Side-chain replacements in an antibody Fv modelled against a BrnT family toxin

The target was a BrnT family toxin with the sequence: MKSFKIQYDKSKNAANKLKHKGISLAEAEPVFHDECALTLEDNDHDEQRWITLGLDAKGRVLAVAYSYREANVVRIISARLATPSERRAYFQEA

The starting Fv, with residues labelled HC (heavy chain) or LC (light chain) and numbered sequentially along each, was: VH: EVQLVQSGAEVKKPGASVKVSCKASGYSLRGAWVHWVRQAPGQGLEWIGYILSLTGSATYARKFQGRVTMTADTSTSTVYMELSSLRSEDTAVYYCARLLRPLDTYLTYWGQGTLVTVSS VL: DVQVTQSPSSLSASVGDRVTITCRSSQSLGNSDGNDALSWYLHKPGKAPQLLIYEASTRASGVPDRFSGSGSGTDFTLTISSLQPEDFATYYCQQGYARLFTFGQGTKVEIK

Predicted structure:
């Protein structure tokens, strides 16, 4: 899909792998192709942030935090496995 | 099959309000970004705004700020657009439409449209 | 606010003609990888708008090959290579910058 560009810092990608059981920020991209994804605003920050819950290429439900940078460019802040509560929320729509 | 089904045509007098509903058939709107677009007779398509169905958070085009309110009822998979202080220029067909994927920049599914006529 | 302007506002054409419609944006709709946030729709009276092209050049599912999109940055083109009877309609470009959409004023394609 070419409607957007994903950005992330290589050092933040490495940090995400250490913090989140080896999940790379590159693995977050398929989540944005999930037609059943759930998106929430994260209004607790100085910048506008979003969290999208969706399936990755391995069939895992990920929670992906991101912000908009400019037209069709999003910066991935973190990517992690969904919690049990988040998984229940995701599958309730299916 | 995913369908967006809108409420029926309305006739209103100037100064009144109208509330149009948009309901998903076959799928939930729970996580969806629902946009509203209208077309007045002889005019082009005009974007009104969007609502994030899950939270009810909405963003409106500057032209409609102060006159439009969008709401969502996740339990019925329905979103609403209410336009107040109606004028004859608000006569139009109103469409709901949604994104297919979270970051899409285009509208894939459209409702059938709701004609709102404002006449004195 | 990002504005998009179409040209021409209307045109008359015959079945079989090649038709070209342009759309210009007040600011760039692309990123460094060419993922331009510009879409084209077909709209007939009494029907909902139909997506034809997204990301400047990608045909939506089920859209015939005679429809093509091109351009990047601020300048975009929709081409209908051989106009068919069902193609007489109004066409709109739409910019998708940060989900704050704007439509062009439309181009009416009429039978000559």

All structures and binding outcomes described here were predicted by computation, and none was measured.

1. The first variant combined HC T105D with LC A37N and Y97I. HC Thr105 had rested on target Ser3 and LC Tyr97 on target Glu70 and Ala71, while LC Ala37 grazed target Asn72. For predicted binding, the replacements were neutral. The isoleucine kept only Ala71 and the aspartate made only glancing contacts, suggesting that the lost packing mattered little.

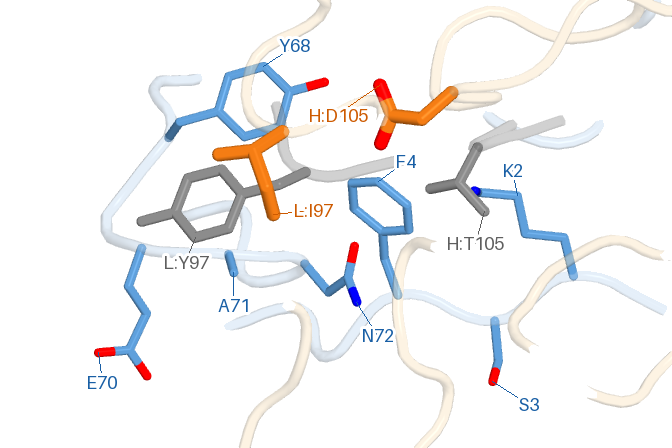
LC Y97I and HC T105D near target Ser3, Glu70 and Ala71, with old side chains gray, new ones orange and target residues blue. Only one of the repeated predictions is pictured each time, with dashes for its possible hydrogen bonds; a bond that most other predictions lack is treated as absent in the text.

2. HC L103Y was paired with LC N35K. HC Leu103, in CDR-H3, had nestled among target Phe4, Phe32, Tyr66 and Val74, and LC Asn35 had hydrogen-bonded to target Lys2 and Asn72. The variant was predicted to hold the target far more loosely than the starting design did. No reliable pose emerged, perhaps because tyrosine was too large for this hydrophobic pocket.

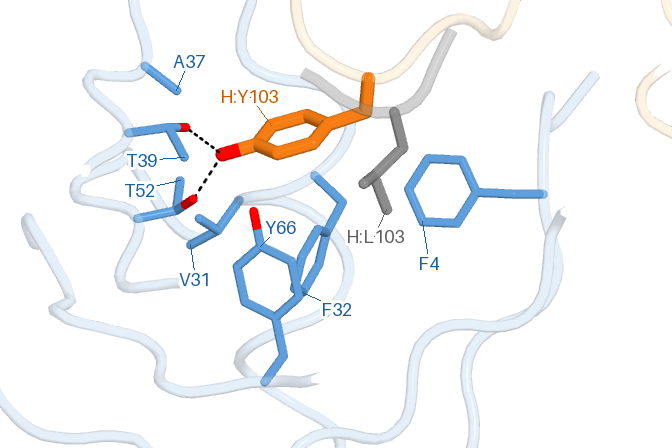
HC L103Y among target Phe4, Phe32 and Tyr66.

3. HC P102Y changed the neighbouring proline, which lay against target Phe32, Ala37 and Thr52, while LC N35T altered the asparagine bonded to target Lys2. In prediction, the variant greatly underperformed the best design so far. Its placement was uncertain, but a bulky ring probably suited this site less than compact, rigid proline.

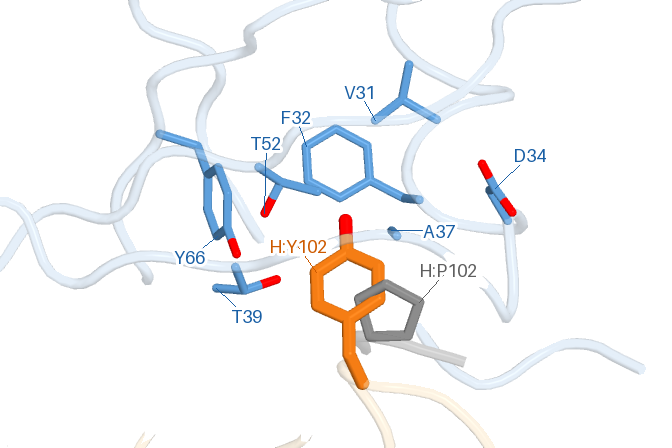
HC P102Y beside target Phe32, Ala37 and Thr52.

4. HC L52F accompanied LC R99M. HC Leu52, in CDR-H2, had skimmed target Thr39, Leu40, Glu41 and Trp50, and LC Arg99 had hydrogen-bonded to target Tyr68. The pair was strongly detrimental to modelled binding and gave no dependable complex. Crowding by phenylalanine or loss of the arginine's bond could have been responsible.

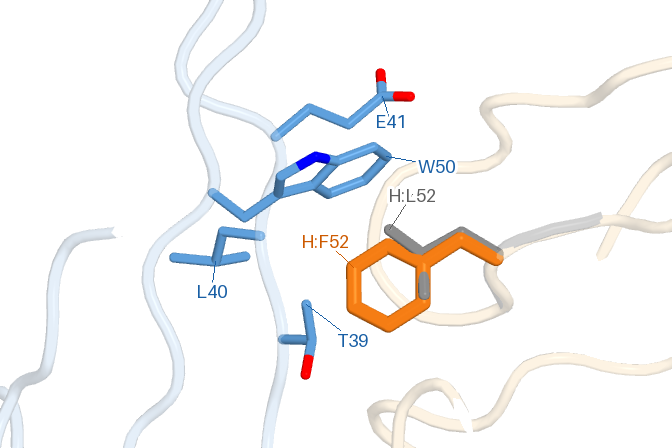
HC L52F, laid onto the earlier design's pose, near target Thr39, Leu40, Glu41 and Trp50.

5. LC N31S, D33N and N35V all fell in CDR-L1. LC Asn31 had touched target Lys5, LC Asp33 had formed a salt bridge with it, and LC Asn35 had bonded to the backbone of target Lys2. The expected hold was about as tight as before. The salt bridge disappeared, but valine packed against target Lys2 and Ser3 and kept a backbone bond to Asn72, so the original polar side chains appeared dispensable.

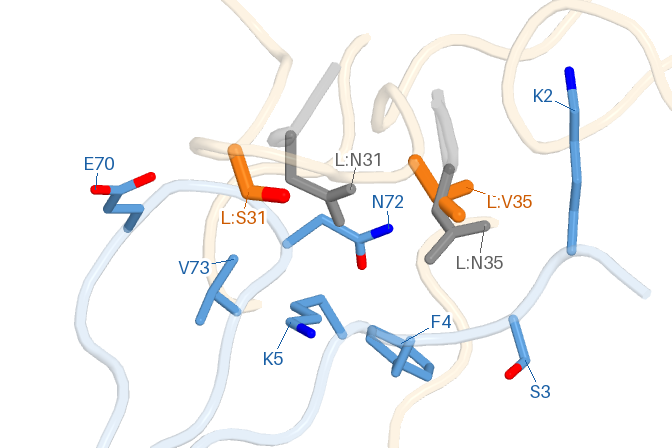
LC N35V and N31S near target Lys2, Ser3, Lys5 and Asn72.

6. HC S57D and P102I replaced a serine hydrogen-bonded to target Glu41 and the proline beside target Phe32. The variant fell far below the best design so far in prediction, with no trustworthy pose. Aspartate may have repelled Glu41, or branched isoleucine may have distorted CDR-H3.

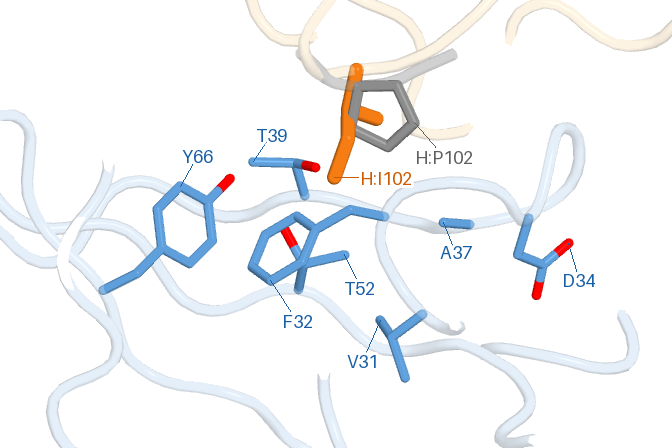
HC P102I beside target Phe32, Ala37 and Thr52.

7. HC S57K and LC N35V removed the side chains bonded to target Glu41 and Lys2, respectively. Their computed effect on binding was neutral. The new lysine only brushed Glu41, and valine kept the backbone bond to target Asn72, implying that neither side-chain bond was essential.

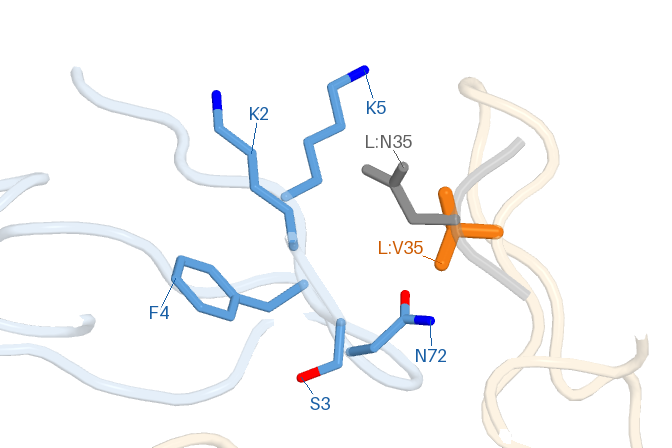
LC N35V near target Lys2, Ser3 and Asn72.

8. HC L103Y, in the pocket lined by target Phe4 and Phe32, was combined with LC Y54D, at a framework position grazing target Met1. The binder was predicted to grip far more loosely and could not be placed with confidence. The tyrosine shared with variant 2 was the likeliest cause, although it was never tested alone.

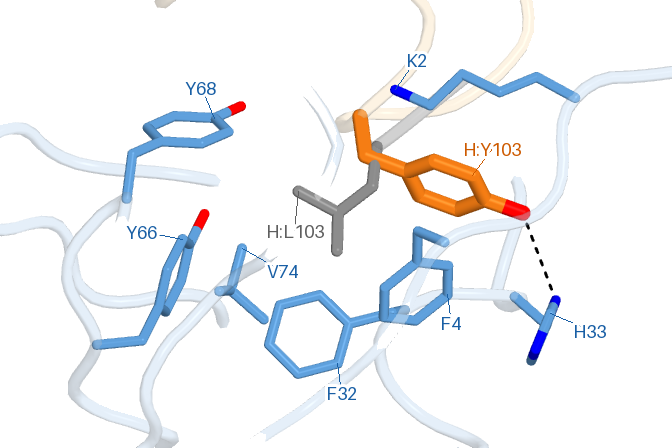
HC L103Y among target Phe4, Phe32, Tyr66 and Val74.

9. HC D104E and Y106P were joined by LC S32T. HC Asp104 had lightly touched target Ser3, HC Tyr106 had no lasting contact, and LC Ser32 had hydrogen-bonded to target Lys5. The modelled variant underperformed the best design so far. Threonine lost that bond, and neither HC residue gained a contact, though proline might have strained the loop.

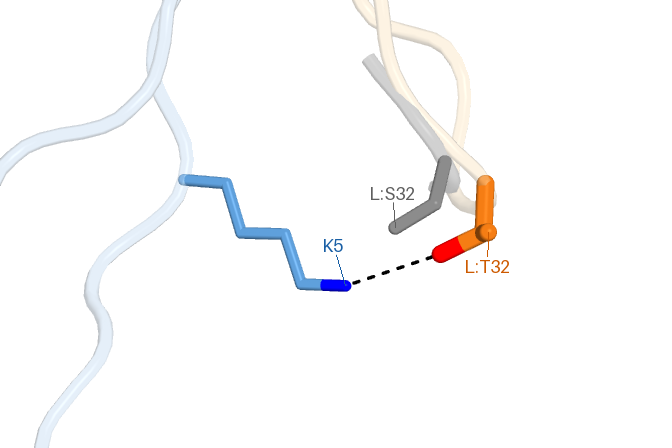
LC S32T beside target Lys5.

10. HC L54W, HC T105R and LC S32D altered residues touching target Leu40, Ser3 and Lys5, respectively. Together they were neutral for predicted binding. Tryptophan spread over target Leu38, Leu40 and Ala89, arginine bonded to the backbone of target Ala71, and aspartate lost contact. Gains and losses may have cancelled.

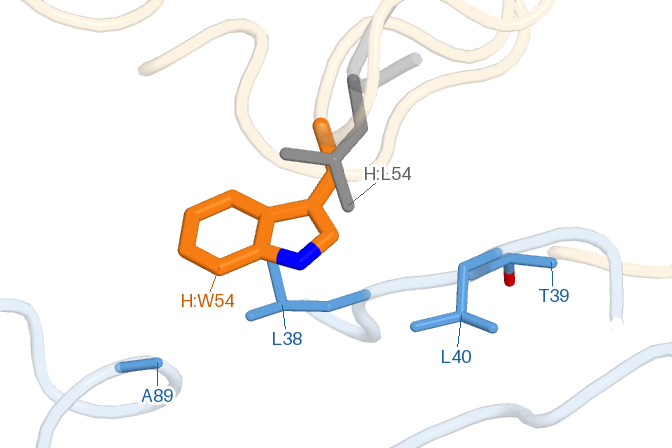
HC L54W near target Leu38, Leu40 and Ala89.

11. HC S28T and L52F came with LC D33E. HC Ser28 had no stable contact, HC Leu52 bordered the target strand around Leu40, and LC Asp33 paired with target Lys5. The predicted hold became much looser, and no pose was credible. As in variant 4, phenylalanine may have lacked room against the strand.

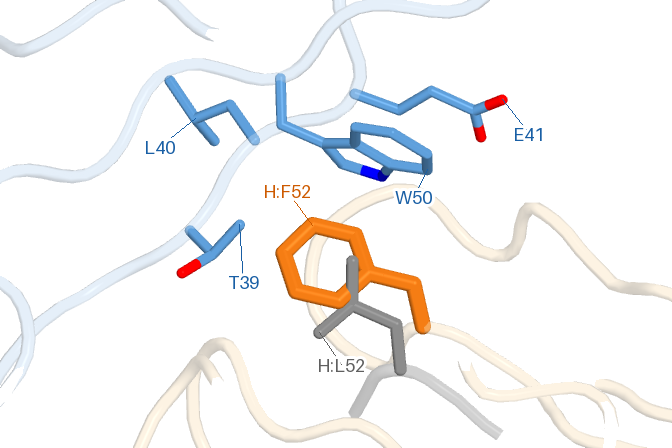
HC L52F near target Thr39, Leu40, Glu41 and Trp50.

12. HC P102E, HC T105L and LC D33E changed the proline on target Phe32, the threonine on target Ser3 and the aspartate paired with target Lys5. The variant was computed to perform worse than the best design so far. HC Glu102 bonded to target Thr39 but left Phe32 and Thr52, leucine met target Tyr68, and the salt bridge survived. The new polar bond probably did not repay the lost nonpolar packing.

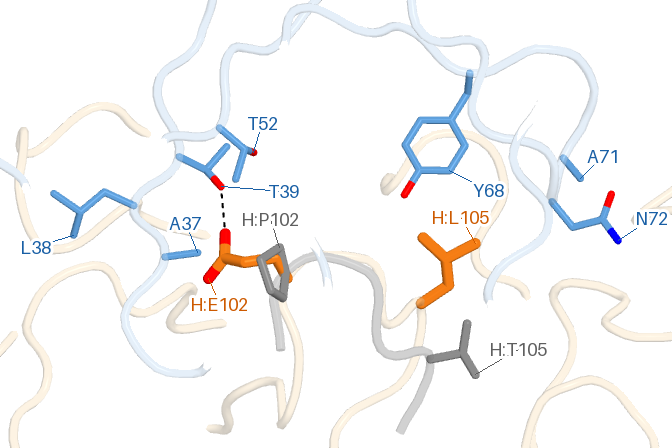
HC P102E and T105L near target Ala37, Thr39 and Tyr68.

13. HC T55D changed a CDR-H2 residue lying on target Leu40, and LC G30S one without steady contact. The pair was beneficial for predicted binding and was carried forward. Aspartate kept Leu40 and bonded to the backbone of target Glu41, while the serine stayed clear of the target. HC Gly31 also gained a backbone-to-backbone bond with target Thr39, and HC Leu52 packed against Glu41. Closer seating along this strand plausibly helped, although neither replacement was isolated.

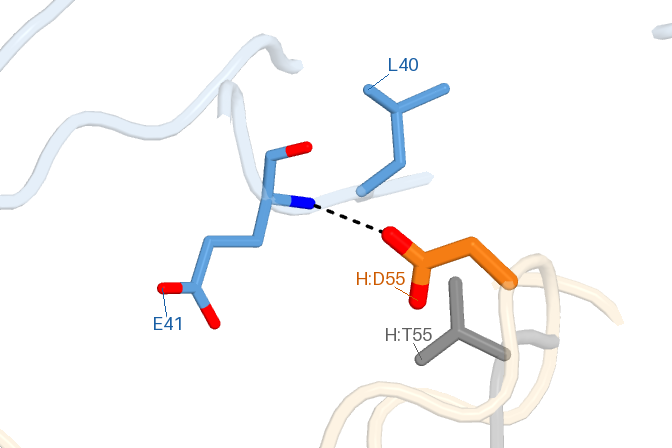
HC T55D beside target Leu40 and Glu41.

14. On this new background, HC G31Y and P102N replaced the glycine bonded to target Thr39 and the proline against target Phe32. The binder was expected to hold far more loosely than variant 13, and its pose was unresolved. Tyrosine may have blocked the backbone's approach, and asparagine may have been too polar for the proline's site.

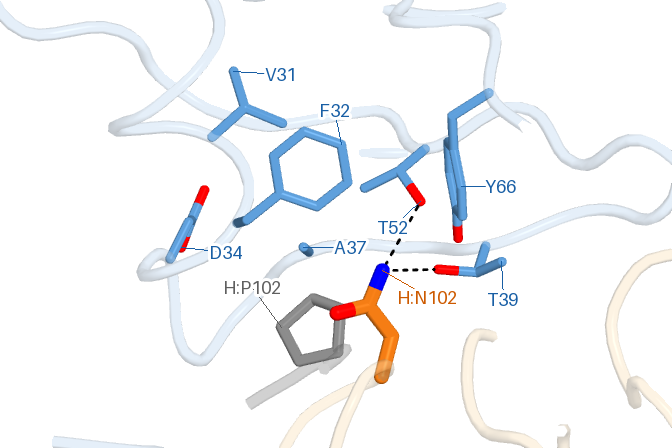
HC P102N beside target Phe32, Ala37 and Thr52.

15. HC R101L and L103N changed an arginine lying across target Met1, His33 and Glu35 and the leucine in the hydrophobic pocket. In prediction, the variant greatly underperformed the best design so far. No convincing complex formed, possibly because burying an amide among aromatic rings was costly.

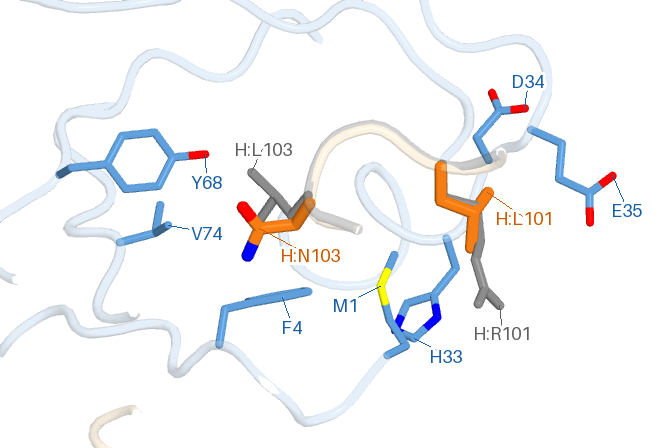
HC L103N and R101L, laid onto the earlier design's pose, near target Phe4, His33, Glu35 and Val74.

16. HC G31Y and R101T were combined with LC N35E. The glycine had bonded to target Thr39, the arginine had covered target Met1, His33 and Glu35, and the asparagine had bonded to target Lys2. The set was highly detrimental to computed binding. Tyrosine lost the Thr39 bond, threonine lost Met1, and glutamate traded the Lys2 bond for a salt bridge with target Lys5. Taken with variant 14, this suggested a need for glycine beside the strand.

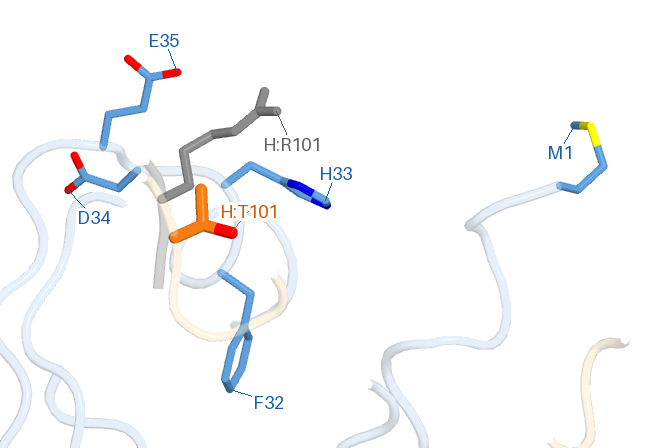
HC R101T near target Met1, His33 and Glu35.

17. HC W33I accompanied LC L29F and Y54W. HC Trp33 had lain on target Thr39 and Trp50, the LC Leu29 backbone had bonded to target Asn72, and LC Tyr54 had no persistent contact. The variant was predicted to hold more tightly than the best design so far and was retained. Isoleucine kept only Thr39 and phenylalanine merely grazed target Ala71, but LC Trp54 settled on target Met1 and LC Arg99 gained a bond to target Tyr66. These gains may have outweighed the losses, though no single replacement could be credited.

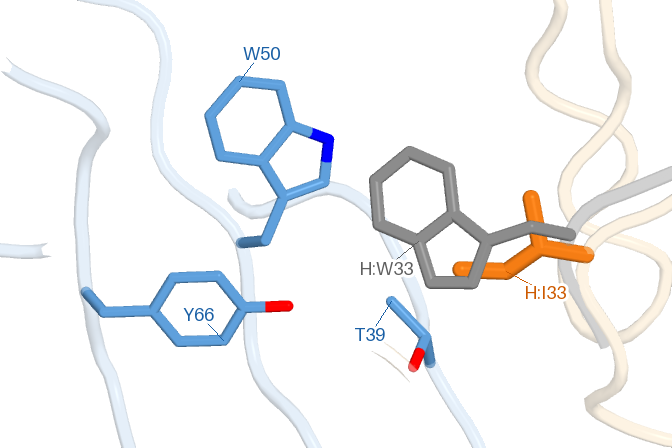
HC W33I near target Thr39, Trp50 and Tyr66.

Variant 17 was the best design overall and was predicted to bind far better than the start. It carried HC W33I and T55D with LC L29F, G30S and Y54W, giving the sequence: VH: EVQLVQSGAEVKKPGASVKVSCKASGYSLRGAIVHWVRQAPGQGLEWIGYILSLDGSATYARKFQGRVTMTADTSTSTVYMELSSLRSEDTAVYYCARLLRPLDTYLTYWGQGTLVTVSS VL: DVQVTQSPSSLSASVGDRVTITCRSSQSFSNSDGNDALSWYLHKPGKAPQLLIWEASTRASGVPDRFSGSGSGTDFTLTISSLQPEDFATYYCQQGYARLFTFGQGTKVEIK

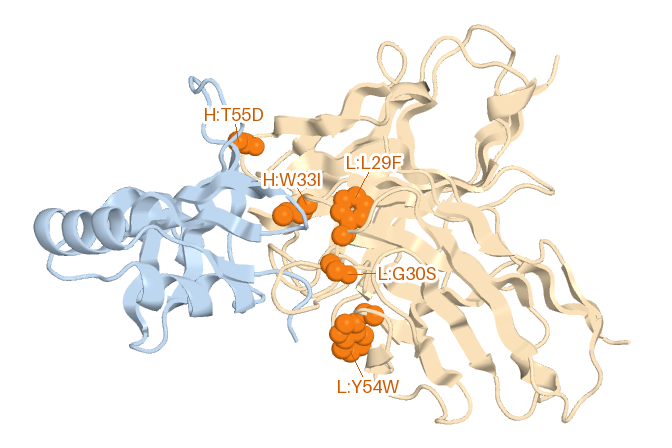
The whole final complex, with the target pale blue, the binder pale orange and side chains differing from the start as orange spheres.

Because replacements always came in groups, the preferences at individual positions remained inferences. The predictions favored a compact, nonpolar CDR-H3 core, with HC Pro102 on target Phe32, Ala37 and Thr52 and HC Leu103 among target Phe4, Phe32, Tyr66 and Val74. They also favored a close fit along the target strand from Leu38 to Glu41, with glycine at HC 31, aliphatic side chains at HC 33 and 52, and a hydrogen-bonding aspartate at HC 55. In the best design, LC Trp54 covered target Met1 and LC Arg99 engaged target Tyr66 and Tyr68.

The predictions disfavored variants with aromatic residues at HC 31 or 52, tyrosine or asparagine at HC 103, or any tested substitute for HC Pro102. They left more freedom at HC 54, 57 and 105 and in parts of CDR-L1, where even the salt bridge to target Lys5 could be given up without evident cost.